# Editing a nanobody against an archaeal ribonuclease HI

A glycine flanked by two isoleucines marks this binding site, leaving a helix's backbone exposed among bulky side chains. The target is a ribonuclease HI family protein from a Nitrososphaeria archaeon, possibly a single domain of it, and the binder is a nanobody. All structures and binding effects here come from computation, not experiment.

Target: MQTNHGTQELSEVEIYVDGASRGNPGPAGIGVVLKFDSKTICFKKFIGNKTNNEAEYLALLEGLKLAIGINAKKVKVFSDSELIIKQLKGEFSVKETRLSKLYSKVKELERLLNIEYFYIPRESNKLADELANEAIDEGR

Starting nanobody: QVQLQESGGGLVQAGGSLRLSCAASGSDIGSNIVTWYRQAPGKQREWVATMLPGGILIYASSVEGRFTLSRDNAKNTVYLQMNSLKPEDTAVYYCNLLDGIKQYWGQGTQVTVSS

Co-folded model of the target and the binder:
Amino acid sequence: MQTNHGTQELSEVEIYVDGASRGNPGPAGIGVVLKFDSKTICFKKFIGNKTNNEAEYLALLEGLKLAIGINAKKVKVFSDSELIIKQLKGEFSVKETRLSKLYSKVKELERLLNIEYFYIPRESNKLADELANEAIDEGR
Amino acid sequence: QVQLQESGGGLVQAGGSLRLSCAASGSDIGSNIVTWYRQAPGKQREWVATMLPGGILIYASSVEGRFTLSRDNAKNTVYLQMNSLKPEDTAVYYCNLLDGIKQYWGQGTQVTVSS
């Protein structure tokens, strides 16, 4: 059995996602940290007026799009939102209409990736949290 | 309807250069993810380089330092400058645009690098 590091290293990516909102709803931002090979890529985006749960889903959606963009095949997703992790694992239902639309978009992207979802404590997700808050502070 | 048109391929000697273009219509390249792939005969499609929103550029290790992405937002076009070309760069090069959750593909442009 032979492992191929050159091509397959970009096929496995870790992404840390966090959404933040100043109010529920309020000014909101997302942070995404991609780790693959020995590289770390940080992305942030102001997303306008959103609830915290909408921001969490938008952060995940953007993280998965970025993973597709770098040709990832297997993705480990880390989030400090227990709610969205349980919803995505099928343990909780998604009833709110705006969240259900975002959930459906994530499920469509899942068809392109092999994803494992991990809940992590907030203190283990600091860089993504900082990125999300920076995006709000910049207001753009 | 989103359409992508690649151009700029051709025959070039090893060590030479080519610039590929991916012109998009129906979708804005600046807001979306644009990726170059290549496929040689009998091989799987290989990722080459990606332009992420915010101007972040990522390259496969096999082309890093030789290939450079750029864009012209006014022409809604992404460019792949390919320098120091090698015979192993011979392939059909495809442009891909990810807009929301949908992917769009061009028809490809042939690059042939001779010894």

Numbering is sequential along each chain, with no antibody scheme applied. The site spans the target's helix around G69, a second helix carrying K105, E108, L109 and L112, and strands including I41, F43 and K44. Edits always refer to the nanobody, and each mutant is compared with the template, the best design so far.

## 1. I56S

I56, in CDR2, rests against I41 on a target strand. Replacing it with serine is predicted to be harmful, so the template stays. S56 finds no lasting partner and the pose shifts, although framework E46 reaches the target's Q8. A small polar side chain probably cannot cover I41 as isoleucine does.

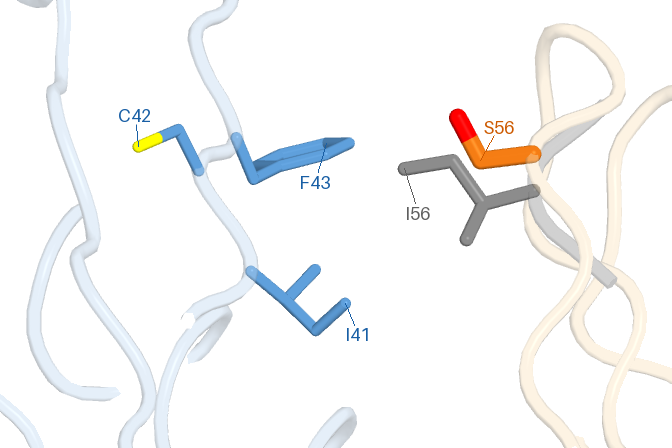
I56S beside target I41, C42 and F43, with the old side chain gray, the new one orange and target residues blue. In every panel, a dashed line is a polar contact in that particular model; only those that persist from model to model count as bonds in the text.

## 2. I33D/Y59Q

I33, in CDR1, lies against the target's K65 and L66, while Y59 in CDR2 grazes K39. Predicted affinity is much lower, and the mutant is dropped. It has no reliable docked position. Placing a charge beside L66 may be costly, but the two edits cannot be separated.

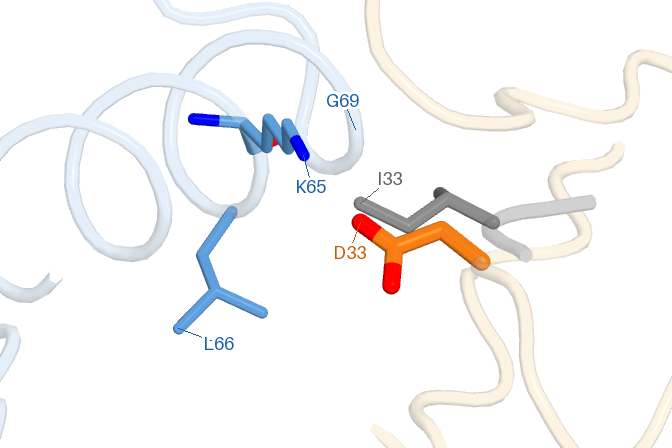
I33D near target K65, L66 and G69.

## 3. I33L/G100L

Leucine replaces both I33, which contacts the target's K65 and L66, and CDR3's G100, which brushes K65. The pair is predicted to be very harmful and is discarded. L33 keeps both partners and adds G69, while L100 only skims K65, K105 and L109. These contacts do not explain the drop.

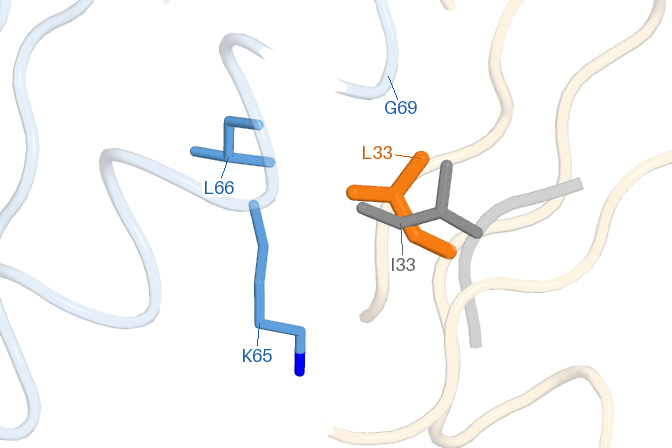
I33L with target K65, L66 and G69.

## 4. I33L/L52Y/I58V/G100P

I33 and G100 change again, along with CDR2's L52, which touches the target's L66, and I58, which touches I41 and I70. Predicted affinity is lower, leaving the template in place.

Y52 hydrogen-bonds to the L66 backbone and covers L66 and G69, and the nanobody's Y37 and Q103 gain contacts with N71 and L112. However, L33 loses L66, V58 trades I41 for F36, and P100 still only brushes K65. The lost hydrophobic contacts may outweigh the gains.

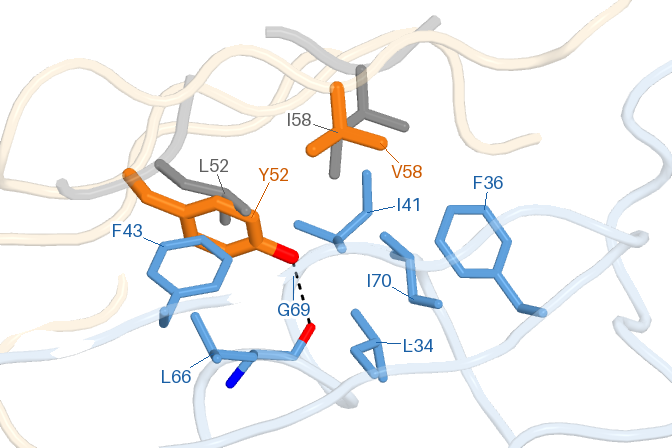
L52Y and I58V among target F36, I41, L66, G69 and I70.

## 5. I33S/T50Q/L98V/G100Y

Three of these positions surround the target's glycine helix: I33 meets K65 and L66, CDR2's T50 sits on G69 and hydrogen-bonds to its backbone, and CDR3's L98 meets K65 and I68. G100 grazes K65. The combination is predicted to be strongly harmful and is set aside. No dependable pose emerges, perhaps because so much of the helix contact changes at once.

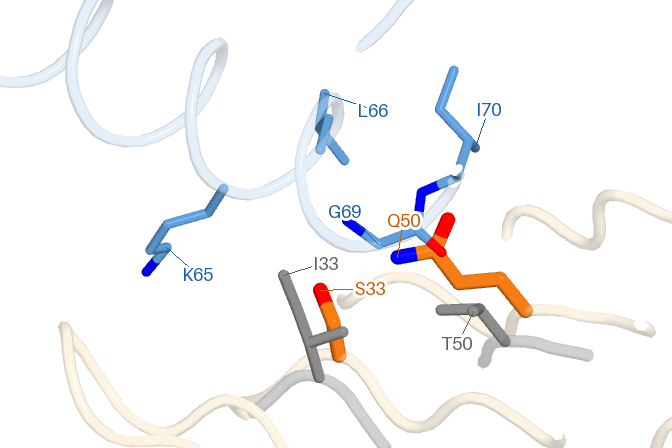
T50Q and I33S near target K65, L66, G69 and I70.

## 6. S31E/Q103I

S31 in CDR1 has no stable partner, and Q103 in CDR3 lightly touches the target's L112. These edits are predicted to be helpful, and the mutant becomes the template.

E31 still has no partner, and I103 remains at the fringe of L112. The target's I70 now contacts L52 instead of I58. Isoleucine may suit a leucine neighbor better than glutamine does, but the contacts offer no clear explanation.

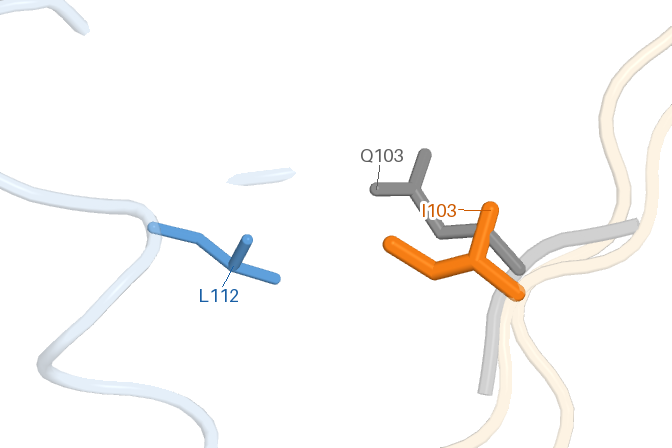
Q103I beside target L112.

## 7. I33R/L98Y/G100P/I101T

I33, L98 and G100 all border the target's K65, while CDR3's I101 lies across K105, E108 and L109 on the second helix. Predicted affinity falls sharply, so the template is kept. The mutant cannot be placed with confidence. Arginine could repel K65 and tyrosine could crowd the helix, though neither is tested alone.

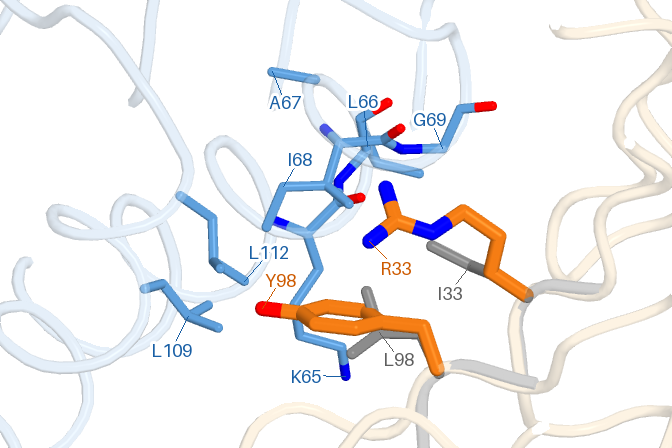
I33R and L98Y near target K65, L66, I68 and G69, with the mutant laid onto the earlier design's pose.

## 8. P53W/I58T/G100L/I103Y

In CDR2, P53 touches the target's F43 and I58 touches I41; G100 and I103 make glancing contact with K65 and L112. This set is predicted to be very harmful and goes no further. Its docking is uncertain. Three positions grow bulkier and a proline is lost, so crowding or altered loop shape could be responsible.

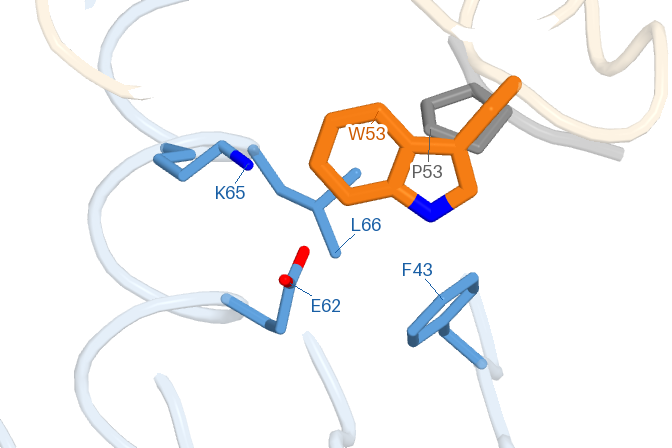
P53W near target F43, E62, K65 and L66.

## 9. G54Q

G54, in CDR2, makes no consistent contact with the target. With glutamine there, predicted affinity is higher, and this mutant is the new template.

The pose shifts, and Q54 lies against F43 while hydrogen-bonding to the backbone of K44. Glutamine likely suits this strand because its methylene groups can rest on the aromatic ring while its amide reaches the main chain. Here the gain belongs to a single edit.

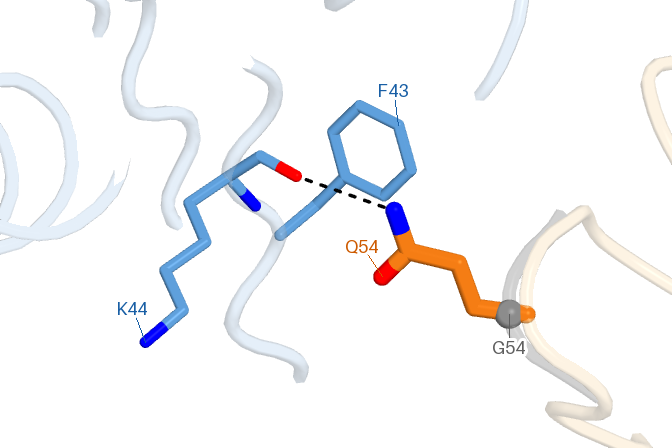
G54Q with target F43 and K44.

## 10. T35A/T50A/Q54F/G100S

T50 and Q54 hydrogen-bond to the target's backbone at G69 and K44, while CDR1's T35 brushes G69 and G100 brushes K65. The edits are predicted to be harmful and are not retained.

Both hydrogen bonds disappear. The alanines only graze G69, F54 keeps the F43 contact, and S100 skims K65 and K105. In the shifted pose, framework Y37 and W47 bond to N71 and the G69 backbone, and P53 reaches L66, apparently without making up the loss.

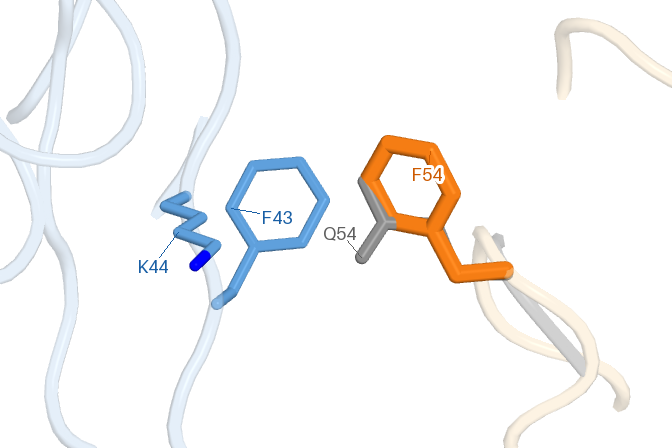
Q54F with target F43 and K44.

## 11. L52F

In the current template, L52 covers the target's L66, G69 and I70. Phenylalanine gives a lower predicted affinity, so leucine stays. F52 touches the same residues, but the pose moves and P53 loses F43. The larger ring may displace CDR2 in this background without finding a new partner.

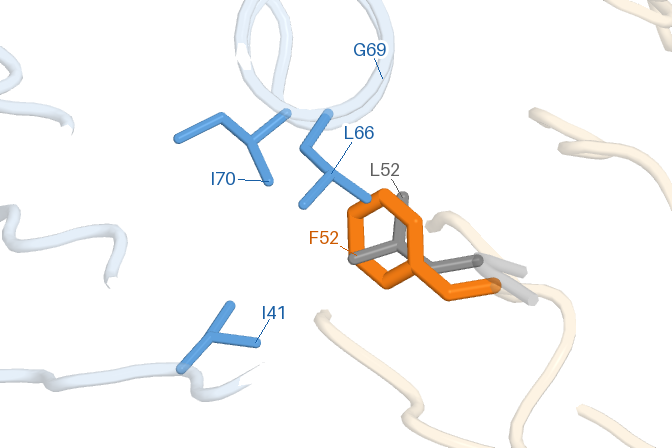
L52F among target I41, L66, G69 and I70.

## 12. T50I/L52I/L98F/I101L

T50, L52 and L98 hold the target's glycine helix, and I101 spans K105, E108 and L109. These hydrophobic replacements are predicted to be strongly harmful, and the template stands.

The pose shifts: I50 touches I70 but lacks the G69 hydrogen bond, I52 moves toward I41 and F43, and F98 adds G69. L101 merely skims E108 and L112, while I33, W47 and P53 lose K65, N71 and F43, respectively. New contacts elsewhere seem unable to replace the original fit.

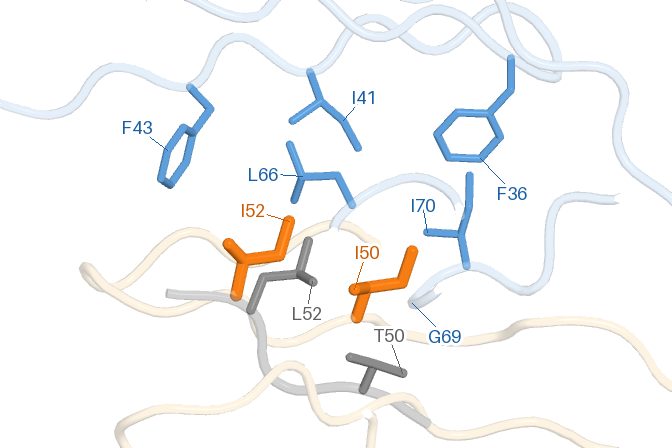
L52I and T50I among target I41, F43, L66, G69 and I70.

## 13. P53V/L98Q

P53 rests on the target's F43, and L98 on K65 and I68. Predicted affinity is far lower for this mutant, which is rejected. No trustworthy pose is found. Glutamine may be too polar for I68, or valine may reshape CDR2.

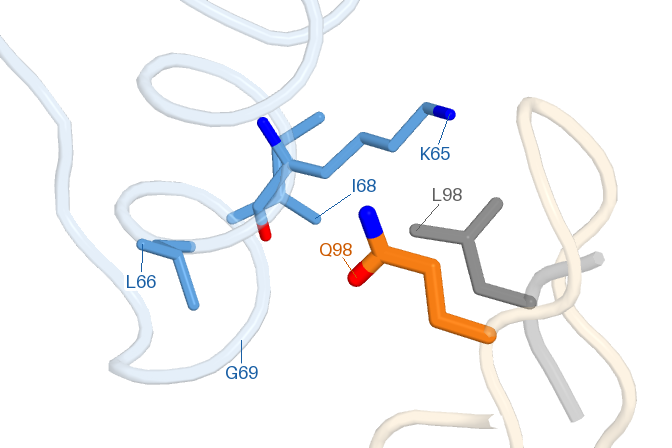
L98Q near target K65, L66, I68 and G69.

## 14. L52F/I58A/G100D/I101T

L52 covers the target's L66, G69 and I70, I58 touches I41, G100 grazes K65, and I101 spans the second helix. Together, the edits are predicted to be helpful and form the next template.

D100 makes a salt bridge with K105, and T101 keeps isoleucine's partners while hydrogen-bonding to E108. F52 retains its contacts, and A58 only brushes the target. As the pose shifts, Y37 bonds to N71 and E46 meets Q8, while P53 leaves F43.

Since L52F alone is predicted to be harmful, the other edits probably supply the gain or make room for the ring. The polar CDR3 pair is a plausible source, though it is not isolated.

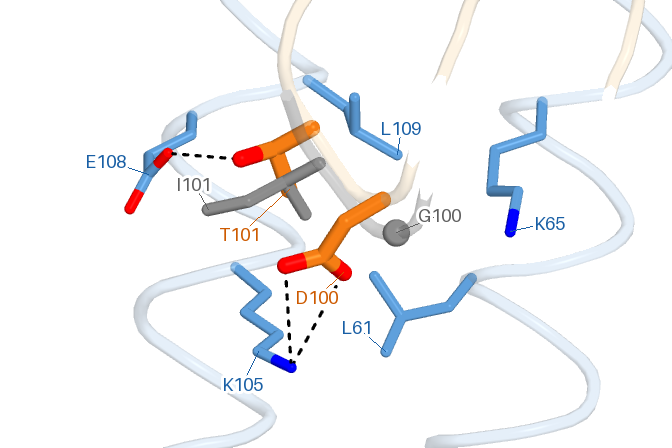
I101T and G100D beside target K65, K105, E108 and L109.

## 15. L98K/D100N

L98 contacts the target's K65 and I68, and D100 pairs with K105. Predicted affinity drops steeply, and neither edit is carried forward.

K98 keeps only I68, and N100 hydrogen-bonds to K65 in place of the salt bridge. T101 loses its K105 contact and E108 bond, and Y37 loses its N71 bond. Removing a negative charge and adding a positive one likely clashes with the target's nearby lysines.

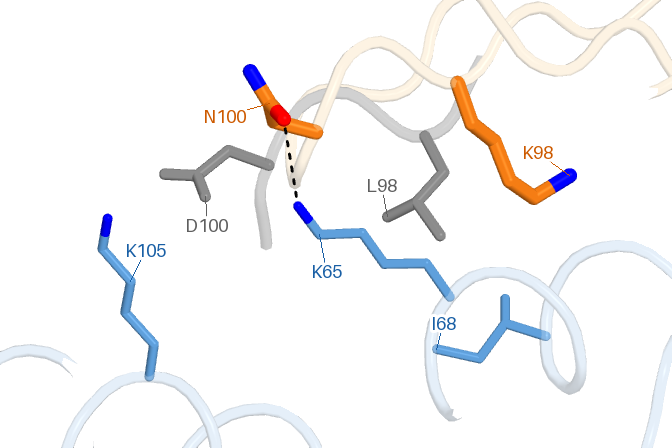
D100N and L98K with target K65, I68 and K105.

## 16. D28S/I29V/G30S/I33T

Of these CDR1 residues, only I33 steadily touches the target, at K65 and L66. The set is predicted to be harmless but brings no gain, so the template remains. The first three positions stay unengaged, T33 just grazes G69, and W47 gains the target's L10. In this background, the I33 contacts appear dispensable.

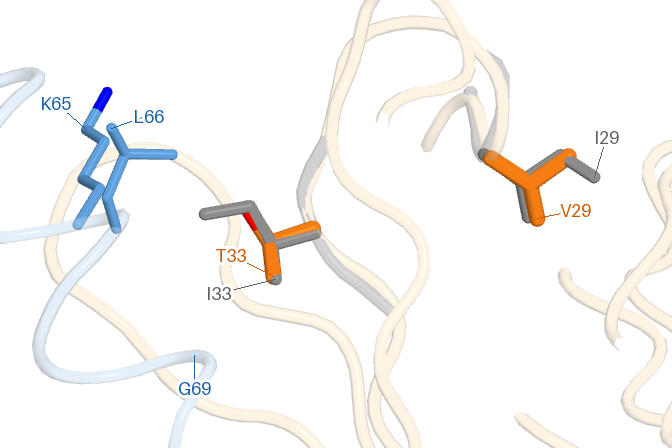
I33T and I29V, with target K65, L66 and G69.

## What this target wants

The best design is mutant 14, carrying S31E/L52F/G54Q/I58A/G100D/I101T/Q103I. Its modelled interface is confident, and its predicted affinity is much higher than the starting nanobody's.

Final nanobody: QVQLQESGGGLVQAGGSLRLSCAASGSDIGENIVTWYRQAPGKQREWVATMFPQGILAYASSVEGRFTLSRDNAKNTVYLQMNSLKPEDTAVYYCNLLDDTKIYWGQGTQVTVSS

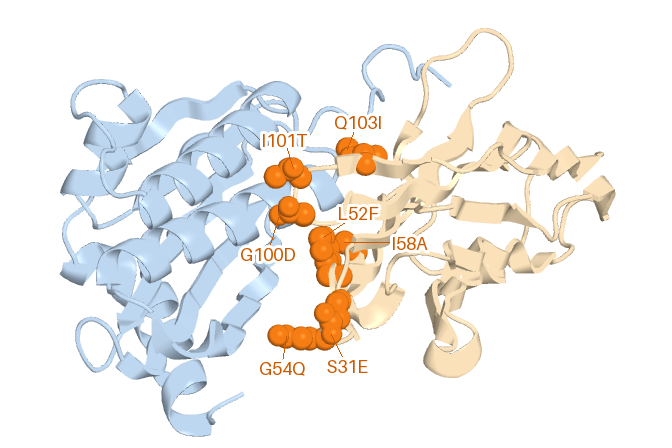
The final complex, with the target pale blue, the nanobody pale orange and side chains that differ from the start as orange spheres.

Around the target's G69, the predictions favor threonine at nanobody position 50 to bond with the backbone, leucine at 98 against K65 and I68, and a hydrophobic residue at 52 over L66 and I70. Every mutant altering T50 or L98 has lower predicted affinity, although each includes other edits.

Along the strands, they favor isoleucine at 56 for I41 and glutamine at 54 for F43 and the K44 backbone, both supported by single edits. On the second helix, they favor aspartate at 100 facing K105 and threonine at 101 facing E108. Framework Y37, E46, W47 and E64 complete the interface around the target's N71, Q8, I70 and K39.

Positions 33 and 58 can accept smaller residues in some backgrounds. The predictions argue against serine at 56, added positive charge near K65 and K105, and exchanging hydrogen bonds to the target's backbone for hydrophobic bulk.